# Side-chain replacements in a nanobody directed at MtrA

The target was the DNA-binding response regulator MtrA from Micrococcaceae.

Target sequence: MEQRVCLVVEDNADIRGLITVVLTRAGFDVRAVSTGAEGIAAAADPAVSLITLDLGLPDMDGHVVARAIRALSTAPLLFLSARSDSDDVLAGMASGAAAYLTKPFRPRELQELAEELCAVNVSQATHISS

Starting nanobody, numbered sequentially along the chain: QVQLVESGGGSVQAGGSLRLSCAASGKTSSLKTMGWFRQAPGKEREGVAALNPEPGYTYYADSVKGRFTVSLDNAKNTVYLQMNSLKPEDTALYYCAATRYNVTLEALRTIAGYWGQGTQVTVSA

Predicted structure:
Amino acid sequence: MEQRVCLVVEDNADIRGLITVVLTRAGFDVRAVSTGAEGIAAAADPAVSLITLDLGLPDMDGHVVARAIRALSTAPLLFLSARSDSDDVLAGMASGAAAYLTKPFRPRELQELAEELCAVNVSQATHISS
Amino acid sequence: QVQLVESGGGSVQAGGSLRLSCAASGKTSSLKTMGWFRQAPGKEREGVAALNPEPGYTYYADSVKGRFTVSLDNAKNTVYLQMNSLKPEDTALYYCAATRYNVTLEALRTIAGYWGQGTQVTVSA
């Protein structure tokens, strides 16, 4: 049985819990961590098929975390950002993030985007829609 | 539902300019990323440029940076691609694409929910 593992990097316990519930309901096996360093270490696991990264981490700039993760994983990287994080979002998108959601976000937005990003990862083996 | 209609394609000599338009109609208020792709015969469809209107991020393929500009007229729900200093290598069928998610140009290629029919650009030496 192939598991869809989502790595969640989020220091706020309430937000981390919400993301975990939403993605678990969507069929992901969620691995949640609270620091950038933990996120980088966990991203090396090839079972990880989606990564959500909150840019407001206590230990590292989010775009630095994104670059380090990109060196270890091809899994889609979804940023979660406050509106005040605009420069960090732009830098992180240049560093390899695929998408972003601005906090506060609706649970359905997170679920749907996560599912679309995983579908993209599966379909990247074909260059032509038919 | 959203429909995308491209226009502005045509033939031009190398060094010339063209402006492509992509008019969006329907439930356009849900769109968060719009962009341009191109496909030359025998090649993969590739991203050219994209725009997240809020807060106004733009993305460009390296091959077009400094020559092409993507922009949006919100009042007309129309995305433009201004193409300057055109090269024969820019010859392709150009497509408009859109999605309701904030994504990069790379991700838009595969998660776009809406595509236009394409407009041909031909650049002669």

All structures and binding outcomes described here were computational predictions, and none came from an assay.

## Design 1: Thr110Met and Ile111Leu

Under Thr110Met and Ile111Leu, both in the binder's CDR3 loop, predicted affinity moved downward. Met110 lay against target Val120, as threonine had, while Leu111 kept the contact with target Glu116 and also reached Val120. These contacts did not explain the decline. The starting nanobody remained the parent sequence, the best so far and the basis for the next design.

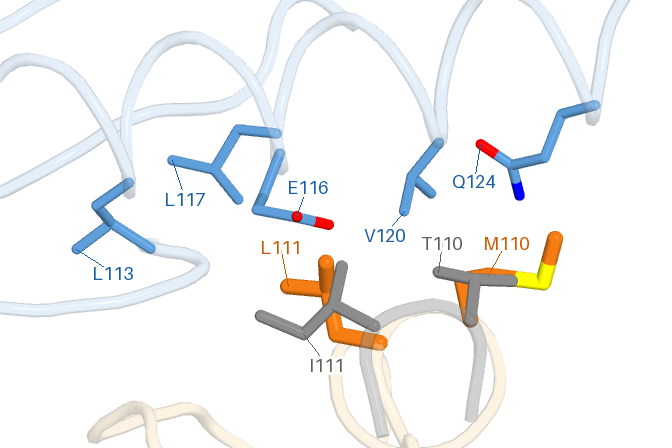
Thr110Met and Ile111Leu near target Glu116 and Val120, with old side chains in gray, new ones in orange and target residues in blue. Here and below, any dashes link polar atoms that lie close in one sampled model; the description keeps to bonds found in a majority of the models.

## Design 2: Thr104Asn and Ile111Ala

With Thr104Asn and Ile111Ala installed in CDR3, the nanobody was predicted to be a superior binder. Asn104 kept threonine's backbone hydrogen bond to target Ala98 but lost its packing on Met93, and the smaller Ala111 only grazed target Glu116.

The binder also shifted. Its Pro55 settled against target Val89 and Leu90, and its Thr110 formed a hydrogen bond to the Glu116 backbone. Binder Glu54 and Tyr57 lost their hydrogen bonds to target Tyr100 and Ser86, respectively. The gain may have come from this reseating, and both replacements entered the parent sequence.

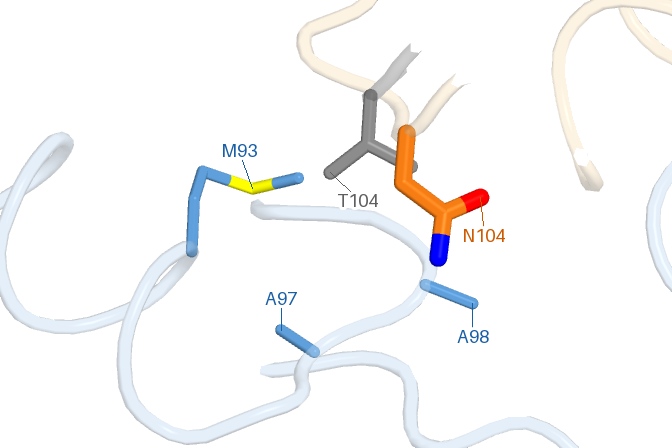
Thr104Asn beside target Met93, Ala97 and Ala98.

## Design 3: Tyr101Gln and Thr110Tyr

As far as predicted binding went, Tyr101Gln with Thr110Tyr in CDR3 was severely detrimental. Tyr101 had packed against Glu109 and Leu113 of a target helix and hydrogen-bonded to Glu112, while Thr110 had bonded to the target's Glu116 backbone and touched Ala119. The variant could not be placed reliably on the target, so its contacts were unknown. Neither replacement was kept.

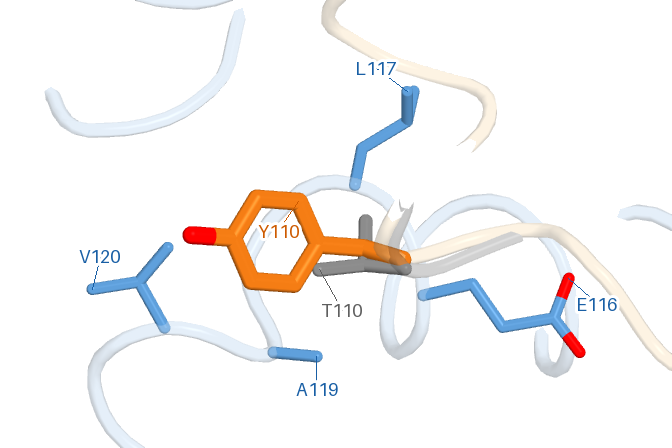
Thr110Tyr near target Glu116, Ala119 and Val120, with the variant laid onto the parent's pose.

## Design 4: Asn102Ile

Under Asn102Ile in CDR3, computed affinity rose. Asparagine had touched target Val89 and made a backbone-to-backbone hydrogen bond with Tyr100 in a target strand. Isoleucine preserved both and, as the pose adjusted, added packing against target Met93 and Tyr100. A hydrocarbon side chain probably suited this nonpolar patch better than an amide, which is costly to strip of water. Ile102 joined the parent sequence.

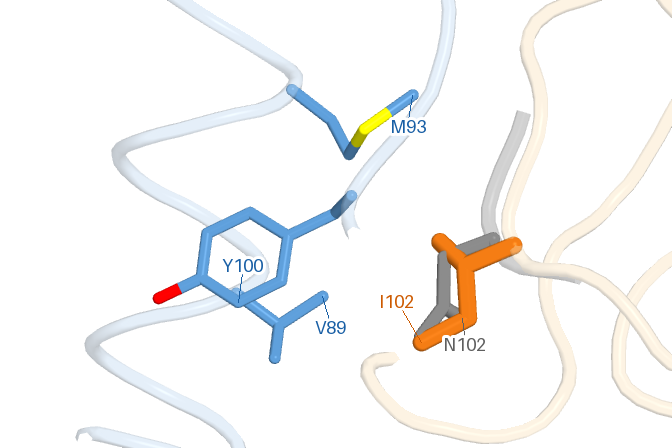
Asn102Ile among target Val89, Met93 and Tyr100.

## Design 5: Arg100Lys and Tyr101Arg

With Arg100Lys and Tyr101Arg in CDR3, the model gave a roughly equivalent binder. Arg100 had formed a salt bridge with target Glu112, whereas lysine found no lasting partner. Arg101 gave up tyrosine's packing on target Glu109, but still lay against Leu113 and made salt bridges to Glu112 and Glu116. The new charge pairs on this acidic helix plausibly offset the losses. The parent sequence was unchanged.

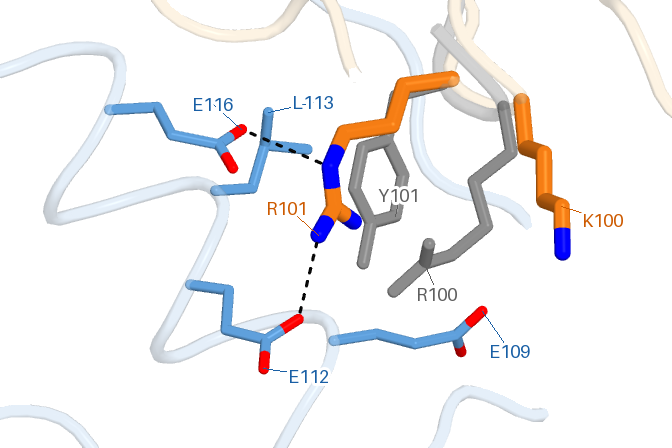
Arg100Lys and Tyr101Arg facing target Glu109, Glu112, Leu113 and Glu116.

## Design 6: Thr110Ala and Ala111Lys

For predicted binding, the CDR3 pair Thr110Ala and Ala111Lys was strongly detrimental. Ala110 still touched target Ala119 and Val120 but lacked the hydroxyl that had bonded to the Glu116 backbone. Lys111 rested against target Glu116, as alanine had, without forming a salt bridge. The lost bond or the long, unpaired lysine could have been responsible, and both replacements were discarded.

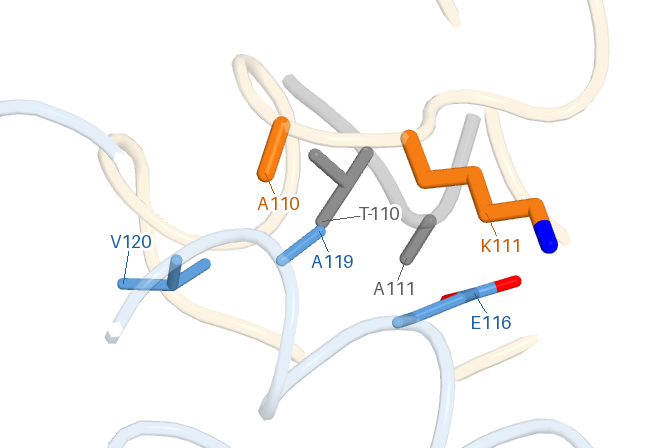
Thr110Ala and Ala111Lys beside target Glu116, Ala119 and Val120.

## Design 7: Asn52Leu and Thr110Ser

Under Asn52Leu in CDR2 and Thr110Ser in CDR3, modelled affinity moved upward. Leu52 packed against target Met93, which asparagine had scarcely reached, and binder Tyr57 left that methionine as the pose shifted. Ser110 lay against target Glu116, without threonine's hydrogen bond or its contacts with Ala119 and Val120, so that bond appeared dispensable. Nonpolar cover for Met93 was a plausible source of the gain, although the two effects were not separated. Both replacements passed into the parent sequence.

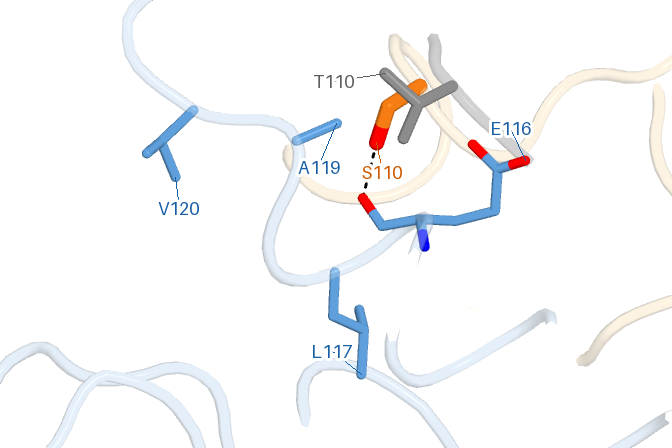
Thr110Ser near target Glu116, Leu117, Ala119 and Val120.

## Design 8: Leu52Pro

With Leu52Pro installed in CDR2, the nanobody was expected to be an inferior binder. Proline did not maintain leucine's contact with target Met93, and binder Pro55 came away from target Leu90, although binder Ala107 gained packing on target Ala98. Proline's short, rigid ring probably lacked the reach to cover the methionine and may have disturbed the loop. Leu52 was retained.

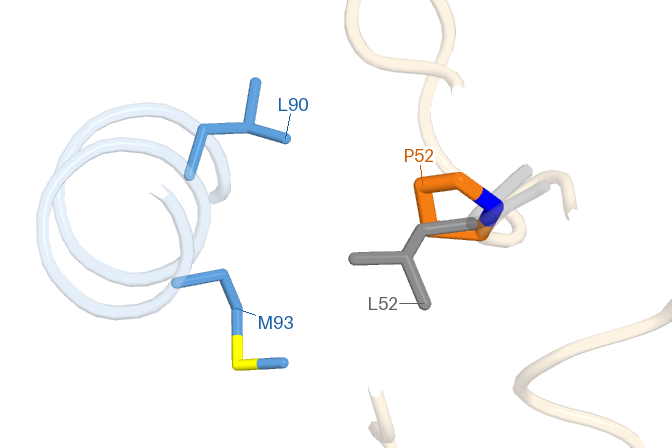
Leu52Pro opposite target Leu90 and Met93.

## Design 9: Arg109Pro

In terms of computed binding, Arg109Pro in CDR3 was detrimental. Arginine had only brushed target Ser123, and proline made no persistent contact. However, binder Ala111 also lost its packing on target Glu116. Because proline restricts the backbone and lacks an amide hydrogen, it may have altered the shape of the loop. The parent sequence kept Arg109.

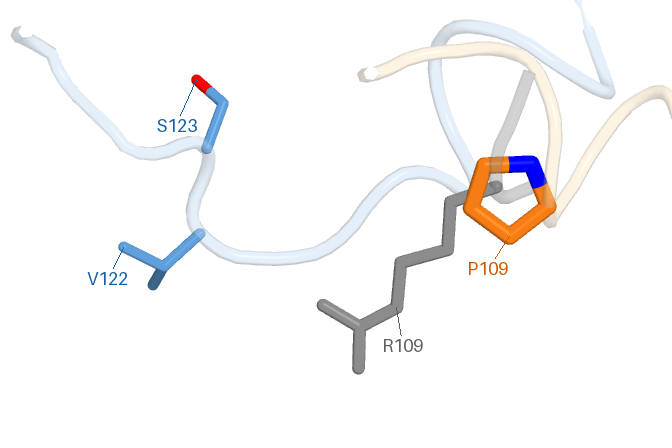
Arg109Pro near target Val122 and Ser123.

## Design 10: Tyr101Leu and Val103Asn

Under Tyr101Leu and Val103Asn in CDR3, predicted affinity fell steeply, and no dependable pose emerged. Leucine could not supply tyrosine's hydrogen bond to target Glu112. Asparagine put a polar group where valine had lightly touched the nonpolar target residues Met93, Ala98, Ala99 and Leu113. Either mismatch might have contributed, and neither replacement was carried forward.

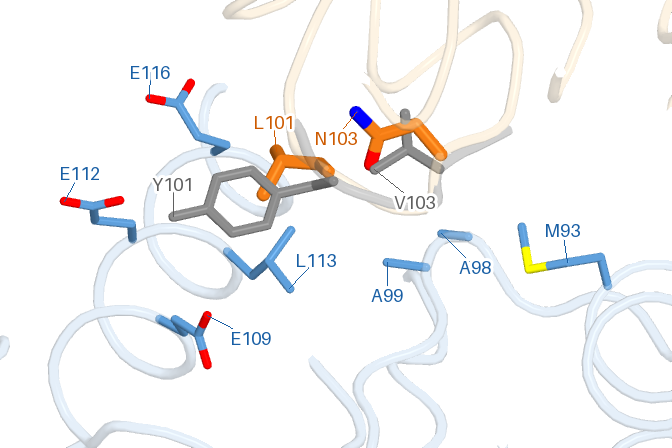
Tyr101Leu and Val103Asn near target Met93, Ala99, Glu112 and Leu113, with the variant laid onto the parent's pose.

## Design 11: Val103His

With Val103His alone, the model gave a much inferior binder. In place of valine's light contacts, histidine packed on target Leu113 and hydrogen-bonded to Glu116, while binder Leu52 lost its hold on target Met93. The larger, polar ring probably fitted poorly in this nonpolar space, at a cost that a new hydrogen bond could not repay. Val103 stayed.

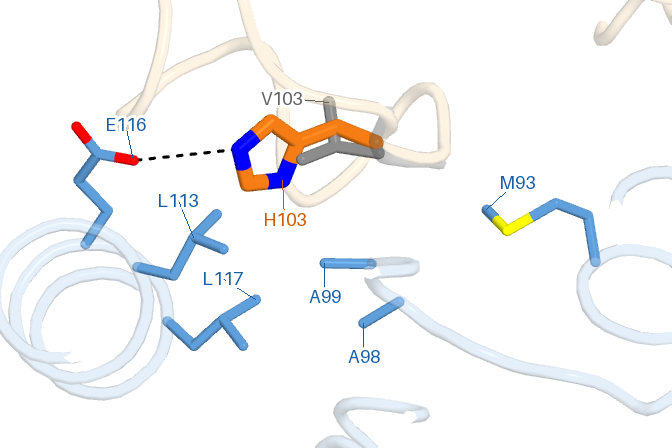
Val103His among target Met93, Ala98, Ala99, Leu113 and Glu116.

## Design 12: Tyr101Asn and Val103Ile

As far as predicted binding went, Tyr101Asn with Val103Ile was highly detrimental. Asn101 still touched target Leu113 but lost tyrosine's contacts with Glu109 and Glu112. Ile103 packed against target Ala99, which valine had only skimmed. The shortened reach at binder position 101 offered a likely explanation, but a cost from the larger isoleucine could not be excluded. The parent sequence stood.

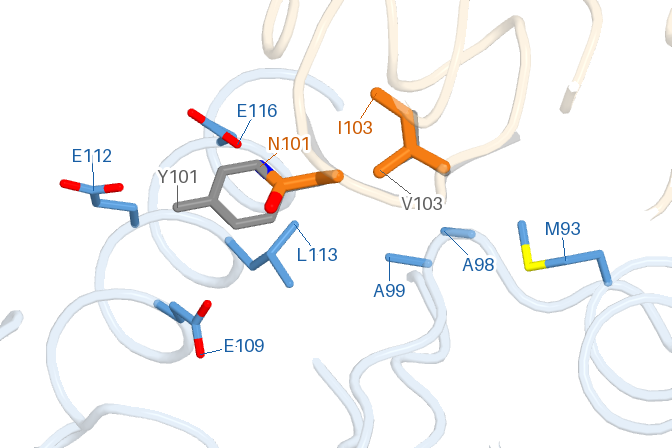
Tyr101Asn and Val103Ile facing target Ala99, Glu109, Glu112 and Leu113.

## Design 13: Glu54Trp and Ser110Asn

Under Glu54Trp in CDR2 and Ser110Asn in CDR3, computed affinity hardly moved. Glutamate had made marginal contact with target Ser86, whereas tryptophan spread over Asp85, Ser86 and Val89. Asn110 traded serine's packing on target Glu116 for packing on Ala119 and a hydrogen bond to its backbone. Binder Asn104 and Ala107 also gained contacts with target Ala97 and Ala98, respectively. The added contacts brought no clear net benefit, and the pair was not adopted.

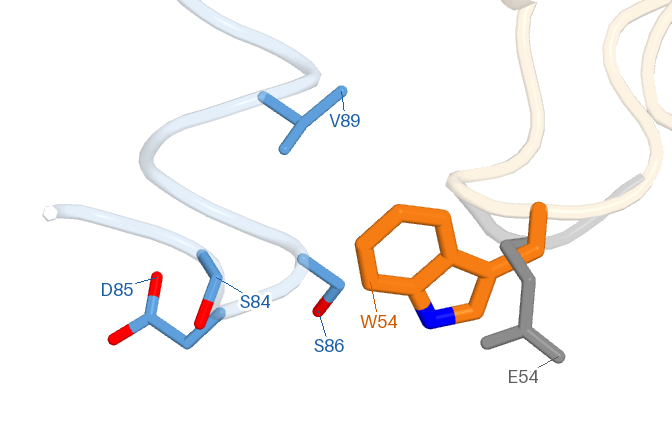
Glu54Trp beside target Asp85, Ser86 and Val89.

## Design 14: Ala107Gly and Arg109Ile

With Ala107Gly and Arg109Ile in CDR3, the nanobody was predicted to be an inferior binder. Alanine had grazed target Ala98 and Leu117, and glycine grazed only Leu117. At binder position 109, a faint contact with target Ser123 gave way to one with Val120. Such small differences explained little, though glycine may have loosened the loop. Both replacements were dropped.

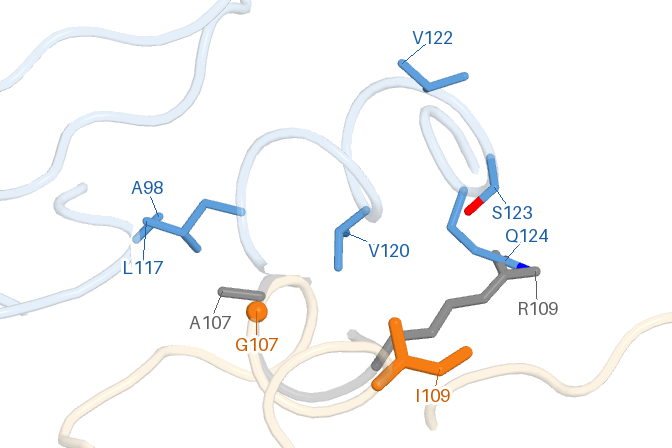
Ala107Gly and Arg109Ile near target Ala98, Leu117, Val120 and Ser123.

## Design 15: Tyr101Ile

For modelled binding, Tyr101Ile was severely detrimental. Isoleucine kept the packing on target Leu113 but lost both the contact with Glu109 and the hydrogen bond to Glu112. This single replacement suggested that nonpolar packing alone was insufficient here. Tyrosine and arginine, the two residues tolerated in these designs, were both long enough to offer Glu112 a polar partner. The parent sequence kept Tyr101.

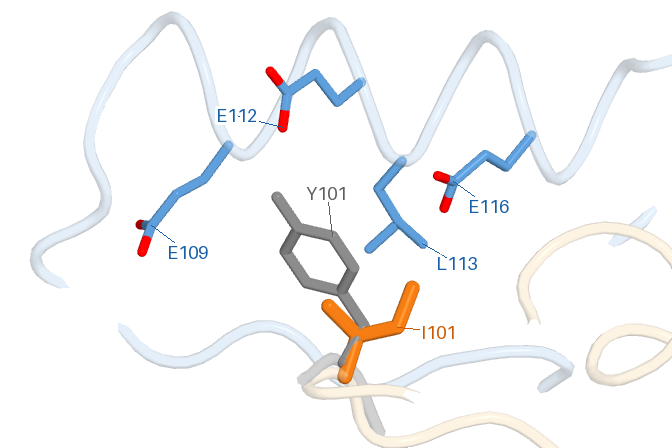
Tyr101Ile against target Glu109, Glu112 and Leu113.

## Design 16: Ser110Ile

Under Ser110Ile, expected affinity moved downward. Isoleucine kept serine's contact with target Glu116 and added one with Val120, and the pose shifted. A bulky nonpolar group may have seated the loop less well than the small polar residues serine, threonine and asparagine had. Ser110 was retained.

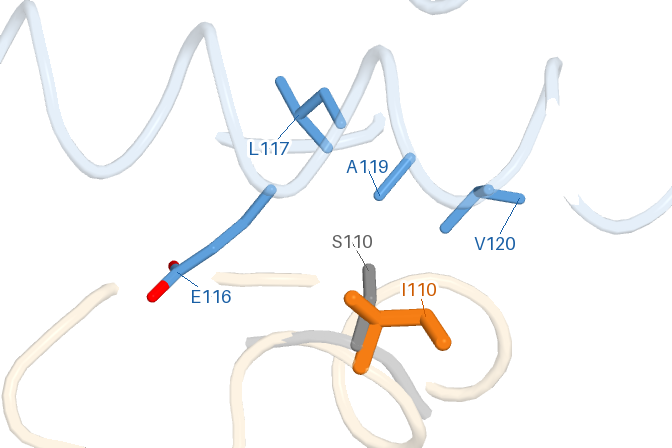
Ser110Ile beside target Glu116, Ala119 and Val120.

## Design 17: Tyr57Ala and Tyr59Leu

With Tyr57Ala and Tyr59Leu installed in CDR2, the prediction was for an inferior binder. Tyr57 had covered target Leu90 and Ala94, whereas alanine only just reached Leu90. Leu59 lost tyrosine's slight contact with target Met93. Binder Leu52 and Ile102 also came away from Met93, which probably outweighed new contacts at target Ala97 and Ala98. Neither replacement was kept.

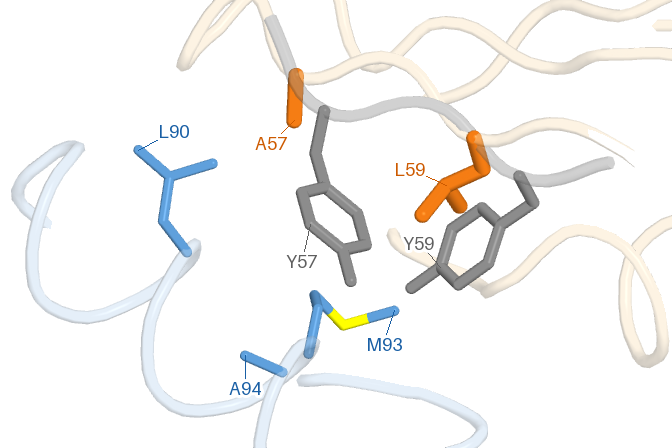
Tyr57Ala and Tyr59Leu opposite target Leu90, Met93 and Ala94.

## The final sequence and what the predictions favored

Design 7 was the best overall. It carried Asn52Leu, Asn102Ile, Thr104Asn, Thr110Ser and Ile111Ala, had a confidently modelled interface, and was predicted to bind far better than the starting nanobody.

Final sequence: QVQLVESGGGSVQAGGSLRLSCAASGKTSSLKTMGWFRQAPGKEREGVAALLPEPGYTYYADSVKGRFTVSLDNAKNTVYLQMNSLKPEDTALYYCAATRYIVNLEALRSAAGYWGQGTQVTVSA

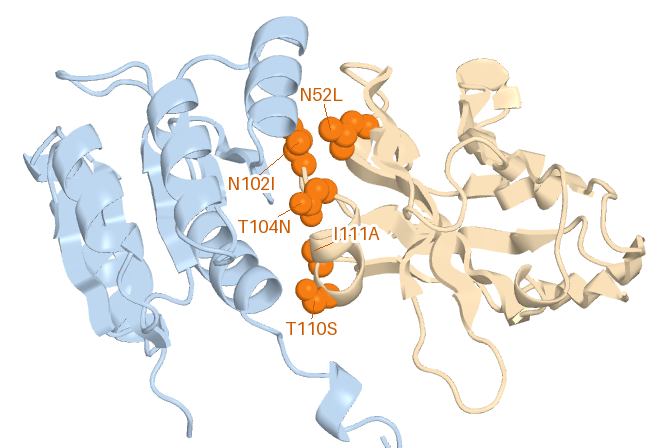
The whole final complex, with the target in pale blue, the binder in pale orange and side chains that differ from the start as orange spheres.

The predictions favored nonpolar cover for the target helix bearing Val89, Leu90, Met93 and Ala94, supplied by binder Leu52, Pro55, Tyr57 and Ile102. Of the retained replacements, only Asn102Ile showed its benefit in isolation. Beside this patch, binder residues 102 and 104 made backbone hydrogen bonds to target Tyr100 and Ala98, and the small, nonpolar Val103 between them was best left in place.

On the acidic target helix, the predictions favored a long side chain at binder position 101 that could both pack on Leu113 and bond to Glu112, with binder Arg100 providing a salt bridge. Near target Glu116, they favored small binder residues, serine at 110 and alanine at 111.

The binder replacements to avoid, by these predictions, were shorter or purely aliphatic residues at 101, histidine at 103, proline at 52 or 109, nonpolar bulk at 110, and the joint removal of Tyr57 and Tyr59.